Interviewer: How does a nanobody grip a surface where small hydrophobic side chains and prolines lie among charged groups and exposed backbone? That is the problem at this site on the alkaline shock family protein YloU from Actinomycetes.

The target is: MSTIDQRHAPVNTEPMRQAFAHEAVVAMEADGDIRALGAAITVALCGHWEHDPPCPLAPHHTAAERFGAKIRLRVLFATDPAAEADVRGRIEGALARTGLNGPDGVTTRWQVHSARPSPVREDEAEHAERLVQA

The starting nanobody is: QVQLQESGGGLVQAGGSLRLSCAASGSSILDNMVTWYRQAPGKQREWVATMFFGVLAEYASSVEGRFTLSRDNAKNTVYLQMNSLKPEDTAVYYCNLKDDFNSYWGQGTQVTVSS

The predicted pose of the binder on its target:
């Protein structure tokens, strides 16, 4: 039995999505809210939400973990392979911002140290599959 | 199960103010996007404002400067403070919460601004 051979015919009009990852290291002050990084990325990928989910360009999830003054960031996203470079450019553009102004006038500032493509990890595979099928 | 409960709508004279509340259960407002939409009779639903993960707020140009998002984390609630209200703001206002995969809606709260 071979299910791969029968799957080459296009039967839907939606873009075919595949999963990708992008990683970054960001410097942030100790009292900065690490959610600001995910917010900046989501704005860059999706804009405001006049449409039903998921994000039309790239369903995604941003995971951030603080290690002292540095934040390790992973963006897991699903998009048409033809759009991969566009999505990665938007992620890097969002990280190149110097910060965000939040509610109550609080400003979160950061400086990106590095950002690069990364393979999807084994422990991300299930989440990646959900994003592809979103 | 994610549930949203809107409140705070009512009748107000032009130039007045109202504060809408969207109380969420089943998911944190800090992990999600929380959006206010509105729909006037005979019109398509329009985006009003979004709070991203509790740390960024964006507004439609028609309300910027008059409407303000805020939150109370302990109550898992997002607020929309609406000032300098105009008759054009009359609509049913809906709270929406989006995670990576799903969108959840409240039942809506009526705002009526008399001239």
């Amino acid at each position: 039995m071979s299910t791969i051979d029968q799957r080459h015919a296009p039967v839907n009009t939606e873009p075919m999505r595949q999963a990708f990852a992008h990683e970054a290291v960001v410097a942030m002050e100790a009292d900065g809210d690490i959610r600001a990084l995910g917010a900046a990325i989501t704005v860059a990928l999706c804009g405001h939400w006049e449409h039903d989910p998921p994000c039309p360009l790239a369903p995604h999830h941003t995971a951030a973990e603080r290690f002292g003054a540095k934040i390790r960031l992973r963006v897991l996203f699903a998009t048409d392979p033809a759009a991969e470079a566009d999505v990665r450019g938007r992620i890097e553009g969002a990280l190149a911002r110097t910060g965000l102004n939040g509610p109550d006038g609080v400003t979160t500032r950061w400086q990106v140290h590095s950002a690069r493509p990364s393979p999807v990890r084994e422990d991300e595979a299930e989440h990646a599959e959900r994003l592809v099928q979103a | 199960q994610v549930q949203l409960q809107e409140s705070g709508g009512g009748l107000v004279q032009a130039g007045g103010s109202l504060r809408l509340s969207c109380a969420a259960s089943g998911s944190s407002i800090l992990d999600n996007m929380v959006t206010w939409y509105r729909q006037a009779p005979g019109k398509q639903r329009e985006w009003v404002a979004t709070m991203f993960f509790g740390v960024l707020a964006e507004y439609a140009s028609s309300v910027e400067g008059r409407f303000t998002l805020s939150r109370d984390n302990a109550k898992n609630t997002v607020y929309l403070q609406m000032n300098s209200l105009k008759p054009e703001d009359t609509a049913v206002y809906y709270c929406n919460l989006k995670d990576d995969f799903n969108s959840y809606w409240g039942q809506g709260t009526q705002v009526t601004v008399s001239s």

Designer: It has to cover the nonpolar patches while leaving polar groups with water or a partner. Every structure and outcome here is computed, so treat each as a plausible estimate, not a measurement. Numbering runs sequentially along each chain, without an antibody scheme. Each design is compared with the baseline, the best so far.

Interviewer: What does V55L in CDR2 do?

Designer: It is predicted to diminish binding sharply. Valine rests against target D33 and R35. Leucine keeps both and reaches A36, but binder F53 loses target R35, so the extra bulk may disturb its neighbor.

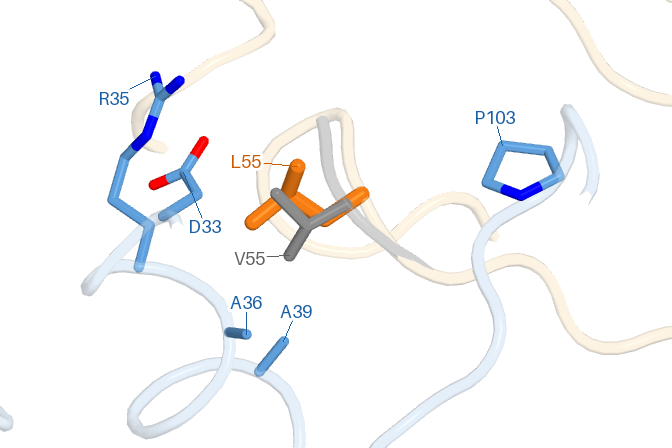
V55L beside target D33, R35 and A36, with the old side chain gray, the new one orange and target residues blue. The close-ups each come from a single predicted structure, whose polar contacts are dashed; only those that persist from model to model count as bonds in the text.

Interviewer: And K98M in CDR3?

Designer: Predicted binding is weaker. Lysine lies against target W49 and P53, and methionine retains these while adding P54. The contacts don't explain the loss.

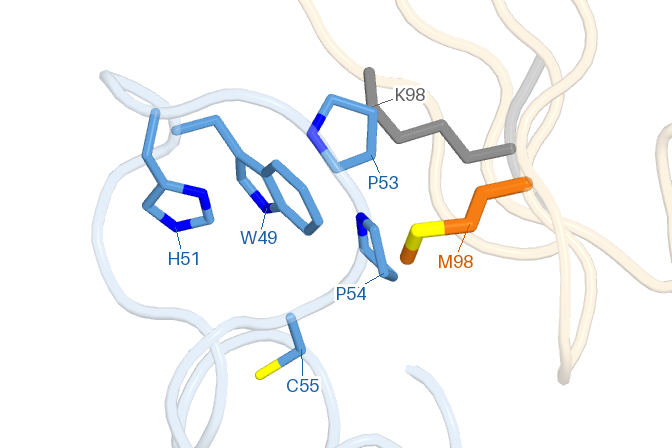
K98M near target W49, P53 and P54.

Interviewer: What about reversing the charge with K98D?

Designer: That brings a large predicted loss. The binder can no longer be placed reliably. Short, charged aspartate is probably a poor substitute for lysine's long hydrocarbon stem against target W49 and P53.

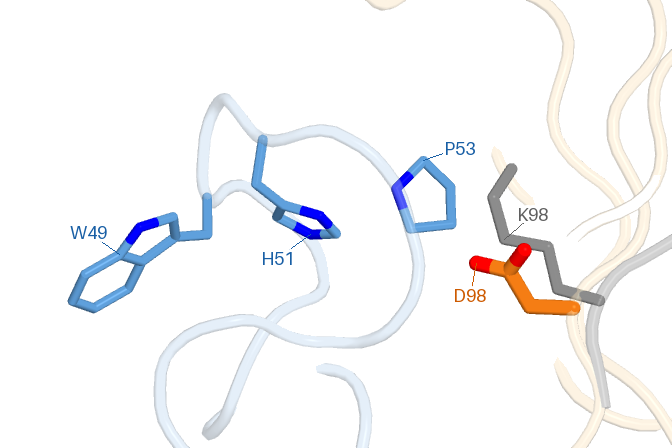
K98D with target W49, H51 and P53.

Interviewer: How does G54W in CDR2 fare?

Designer: It scores far below the baseline. Glycine only grazes target P103, and with tryptophan the binding geometry is uncertain. The loop may need glycine's small size or unusual backbone freedom.

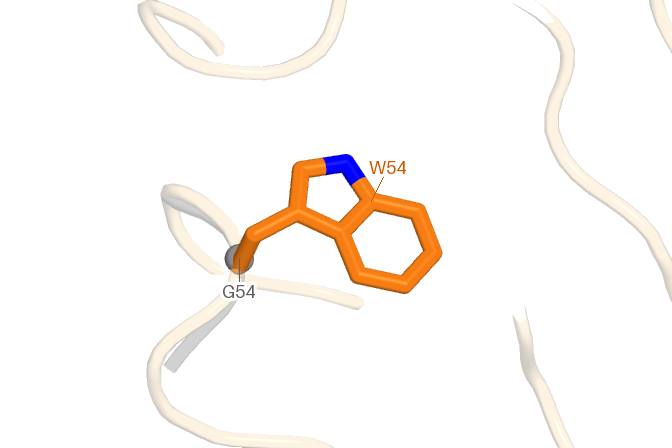
Close-up of G54W on the binder.

Interviewer: And F52K, in the same loop?

Designer: It is expected to reduce affinity greatly. Phenylalanine covers target A39, T42, V43 and W49, a largely nonpolar patch. Lysine yields no dependable arrangement, plausibly because burying a charge there is costly.

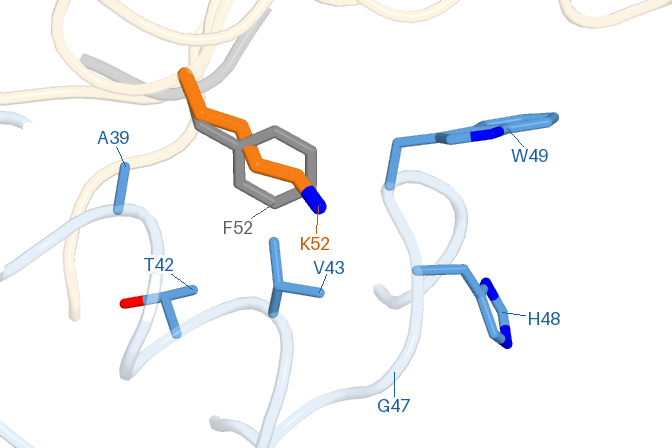
F52K with target A39, T42, V43 and W49.

Interviewer: What happens next door with M51L?

Designer: Predicted binding is about the same. Leucine settles against target P103, which methionine hardly reaches. Other contacts come and go, including the loss of binder D100's hydrogen bond to target H127, so the effects may cancel. Methionine stays.

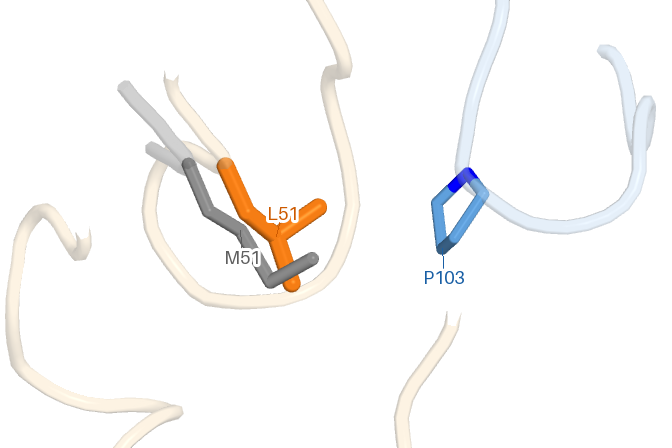
M51L beside target P103.

Interviewer: What does F101E do in CDR3?

Designer: It scores level with the baseline and isn't kept. Phenylalanine contacts target H127, R130 and L131. Glutamate retains only R130 but forms a salt bridge with it, which may repay the lost packing.

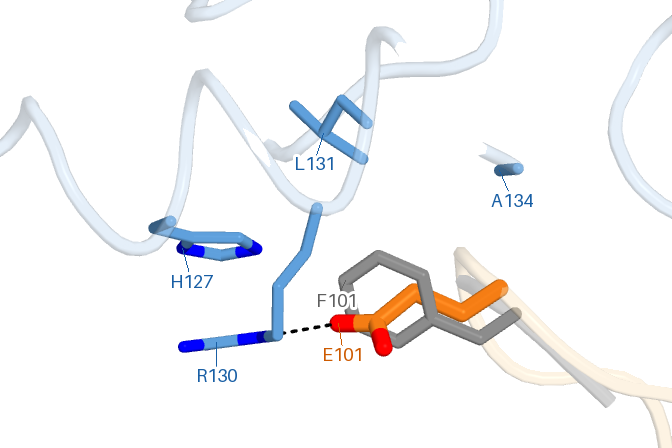
F101E with target H127, R130 and L131.

Interviewer: And F101G?

Designer: Predicted binding is much weaker. Glycine gives up those helix contacts and merely brushes target A134. Binder K98 and D100 pick up contacts, but these apparently cannot replace a side chain here. Glycine may also loosen the loop.

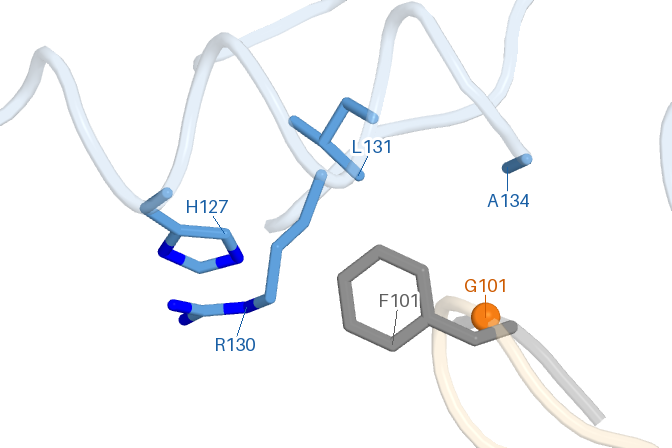
F101G near target H127, R130, L131 and A134.

Interviewer: Back in CDR2, what about V55R?

Designer: It is expected to reduce affinity substantially. Valine's fit against target D33 and R35 gives way to an unreliable complex. Arginine could in principle pair with the aspartate, but it is long and might be repelled by the target's arginine. Together with V55L, this suggests limited room.

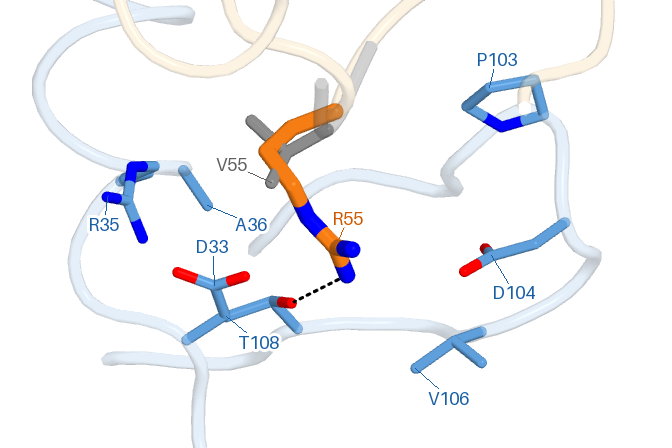
V55R among target D33, R35, A36 and D104.

Interviewer: How about G54L?

Designer: The predicted loss is large. Where glycine skims target P103, leucine leaves no trustworthy placement to inspect. Since tryptophan behaves likewise, I infer that this position tolerates bulk poorly.

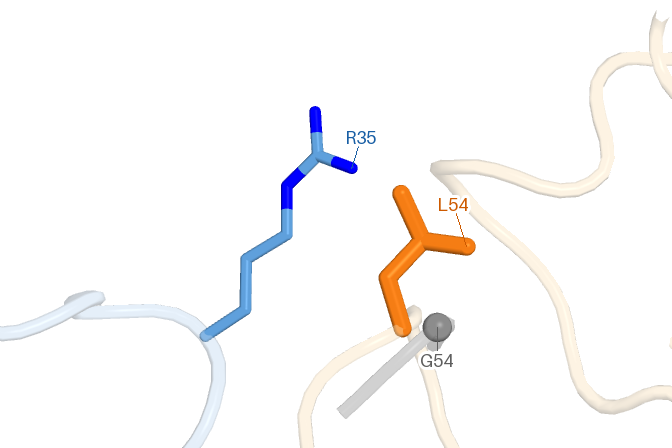
G54L with target R35.

Interviewer: What does L56Q do, further along CDR2?

Designer: It leaves predicted binding essentially unchanged, so leucine stays. Leucine touches target A39 and L100, while glutamine keeps only L100. A polar group seems acceptable here, and the A39 contact dispensable.

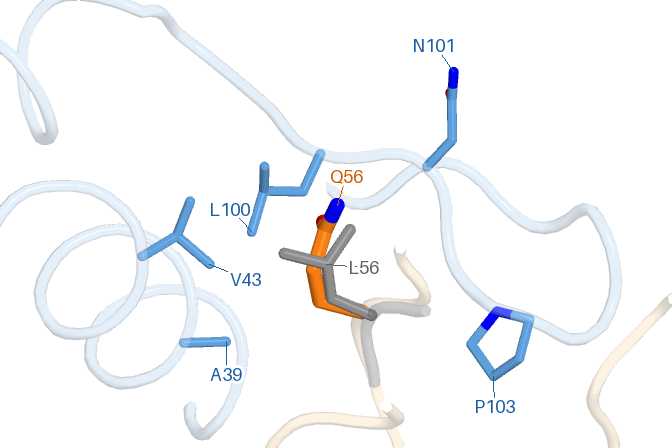
L56Q near target A39, L100 and N101.

Interviewer: And F52S?

Designer: It scores below the baseline. Serine scarcely reaches target A39 and W49, and loses T42 and V43. New backbone hydrogen bonds link binder L30 to target R35 and binder A57 to target N101, while binder D100 loses its bond to target H127. As with lysine, the likely cost is removing the ring from its nonpolar patch.

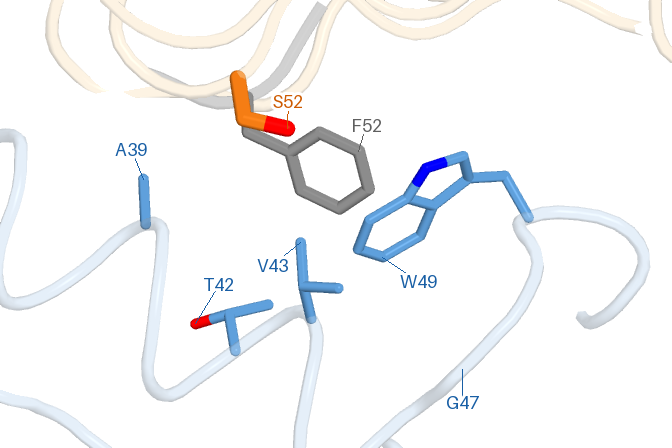
F52S with target A39, T42, V43 and W49.

Interviewer: What about T50F, at the start of CDR2?

Designer: It is predicted to diminish binding. Phenylalanine leans on target W49, which threonine only skims, and binder A57 gains contacts along target N101 to P103. However, binder W47, E58 and D100 lose their packing against target H48, V43 and H61, respectively. The ring may gain its contact by shifting the wider interface.

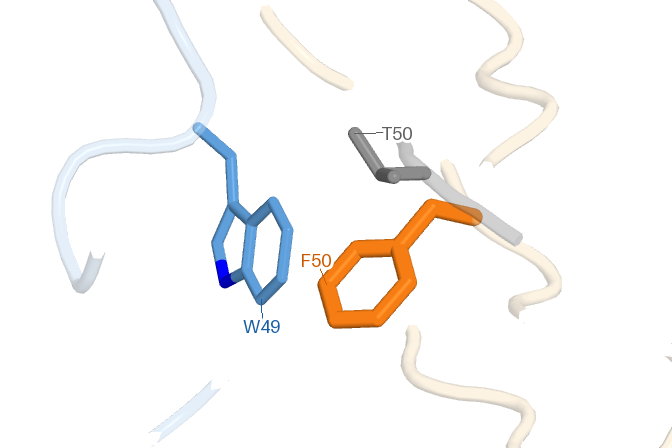
T50F beside target W49.

Interviewer: How does F53L in that loop fare?

Designer: It gives a predicted loss, so the starting sequence remains the baseline. Phenylalanine lies along the target helix over R35, G38, A39 and T42. Leucine misses T42, and binder E58 loses target V43. A broad ring probably covers the shallow surface around glycine and alanine better.

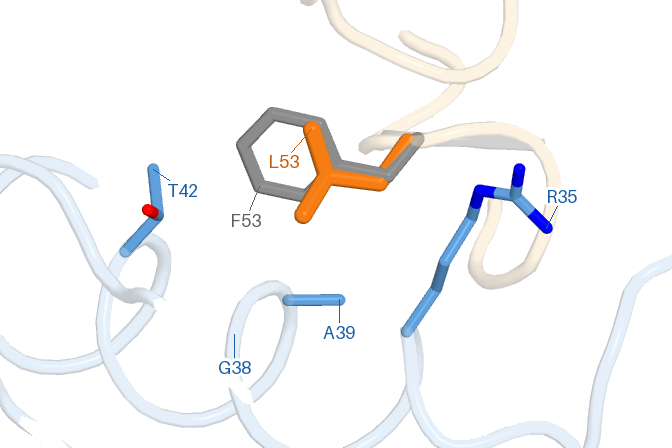
F53L against target R35, G38, A39 and T42.

Interviewer: And F101V in CDR3?

Designer: It is expected to enhance affinity, and this design becomes the baseline. Valine gives up target H127 but holds R130 and L131. Binder D100 also gains target L131, and framework W47 gains target E50. Given the glycine and glutamate results, this position seems to need a side chain, though not a ring, and a compact nonpolar one may fit most easily.

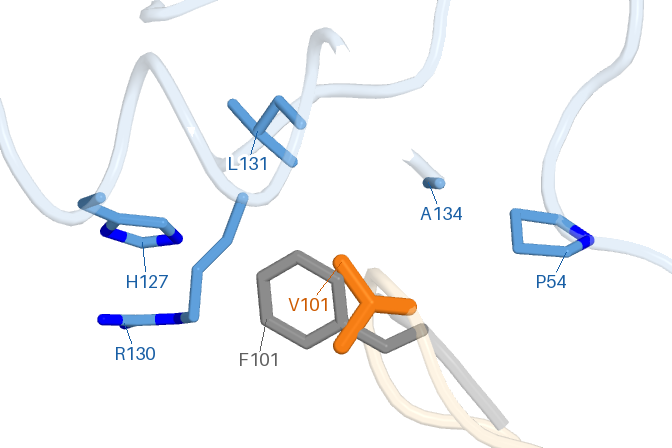
F101V with target H127, R130 and L131.

Interviewer: With V101 in place, what does L56H do?

Designer: Predicted binding is much stronger, and the replacement is kept. Like glutamine, histidine loses target A39 and retains L100, but it also hydrogen-bonds to the backbone of target N101. That bond may be the difference, with the rigid ring both packing and presenting a polar group to the strand.

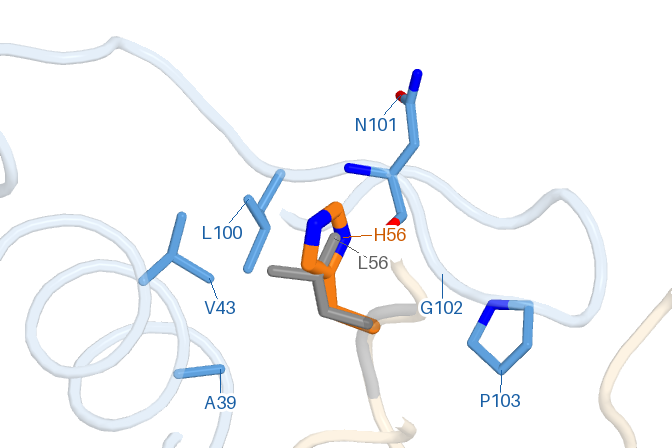
L56H near target A39, L100 and N101.

Interviewer: Which design comes out best overall?

Designer: F101V/L56H, which scores far above the start and has a confidently predicted interface.

Its sequence is: QVQLQESGGGLVQAGGSLRLSCAASGSSILDNMVTWYRQAPGKQREWVATMFFGVHAEYASSVEGRFTLSRDNAKNTVYLQMNSLKPEDTAVYYCNLKDDVNSYWGQGTQVTVSS

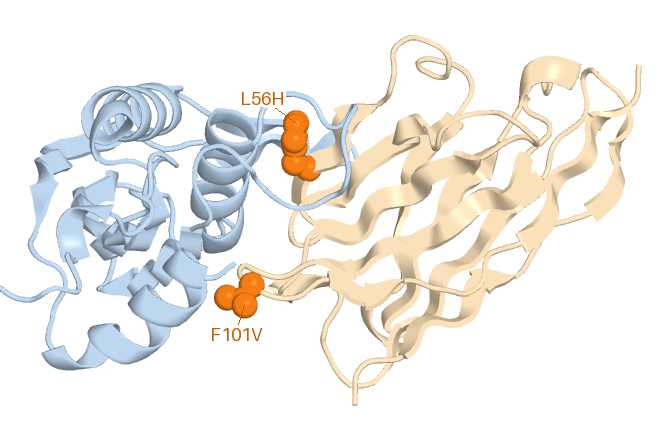
The whole final complex, with the target pale blue, the binder pale orange and the F101V/L56H side chains as orange spheres.

Interviewer: So what does this target want from a binder?

Designer: The predictions favor aromatic rings at binder 52 and 53, covering the target helix around A39 and T42, followed by glycine at 54 and compact valine at 55. At 56 they favor histidine, which meets target L100 and bonds to the neighboring backbone. In CDR3 they favor lysine at 98 against target P53 and valine at 101 against target R130.

In the final model, binder D100 also hydrogen-bonds to target H127, framework Y37 bonds to the backbone of target H51, and framework R45 forms a salt bridge with target D52, though no replacement tests those positions.

On the binder, the predictions argue against added bulk at 50, 54 or 55, losing the ring at 52 or 53, methionine or aspartate at 98, and glycine at 101.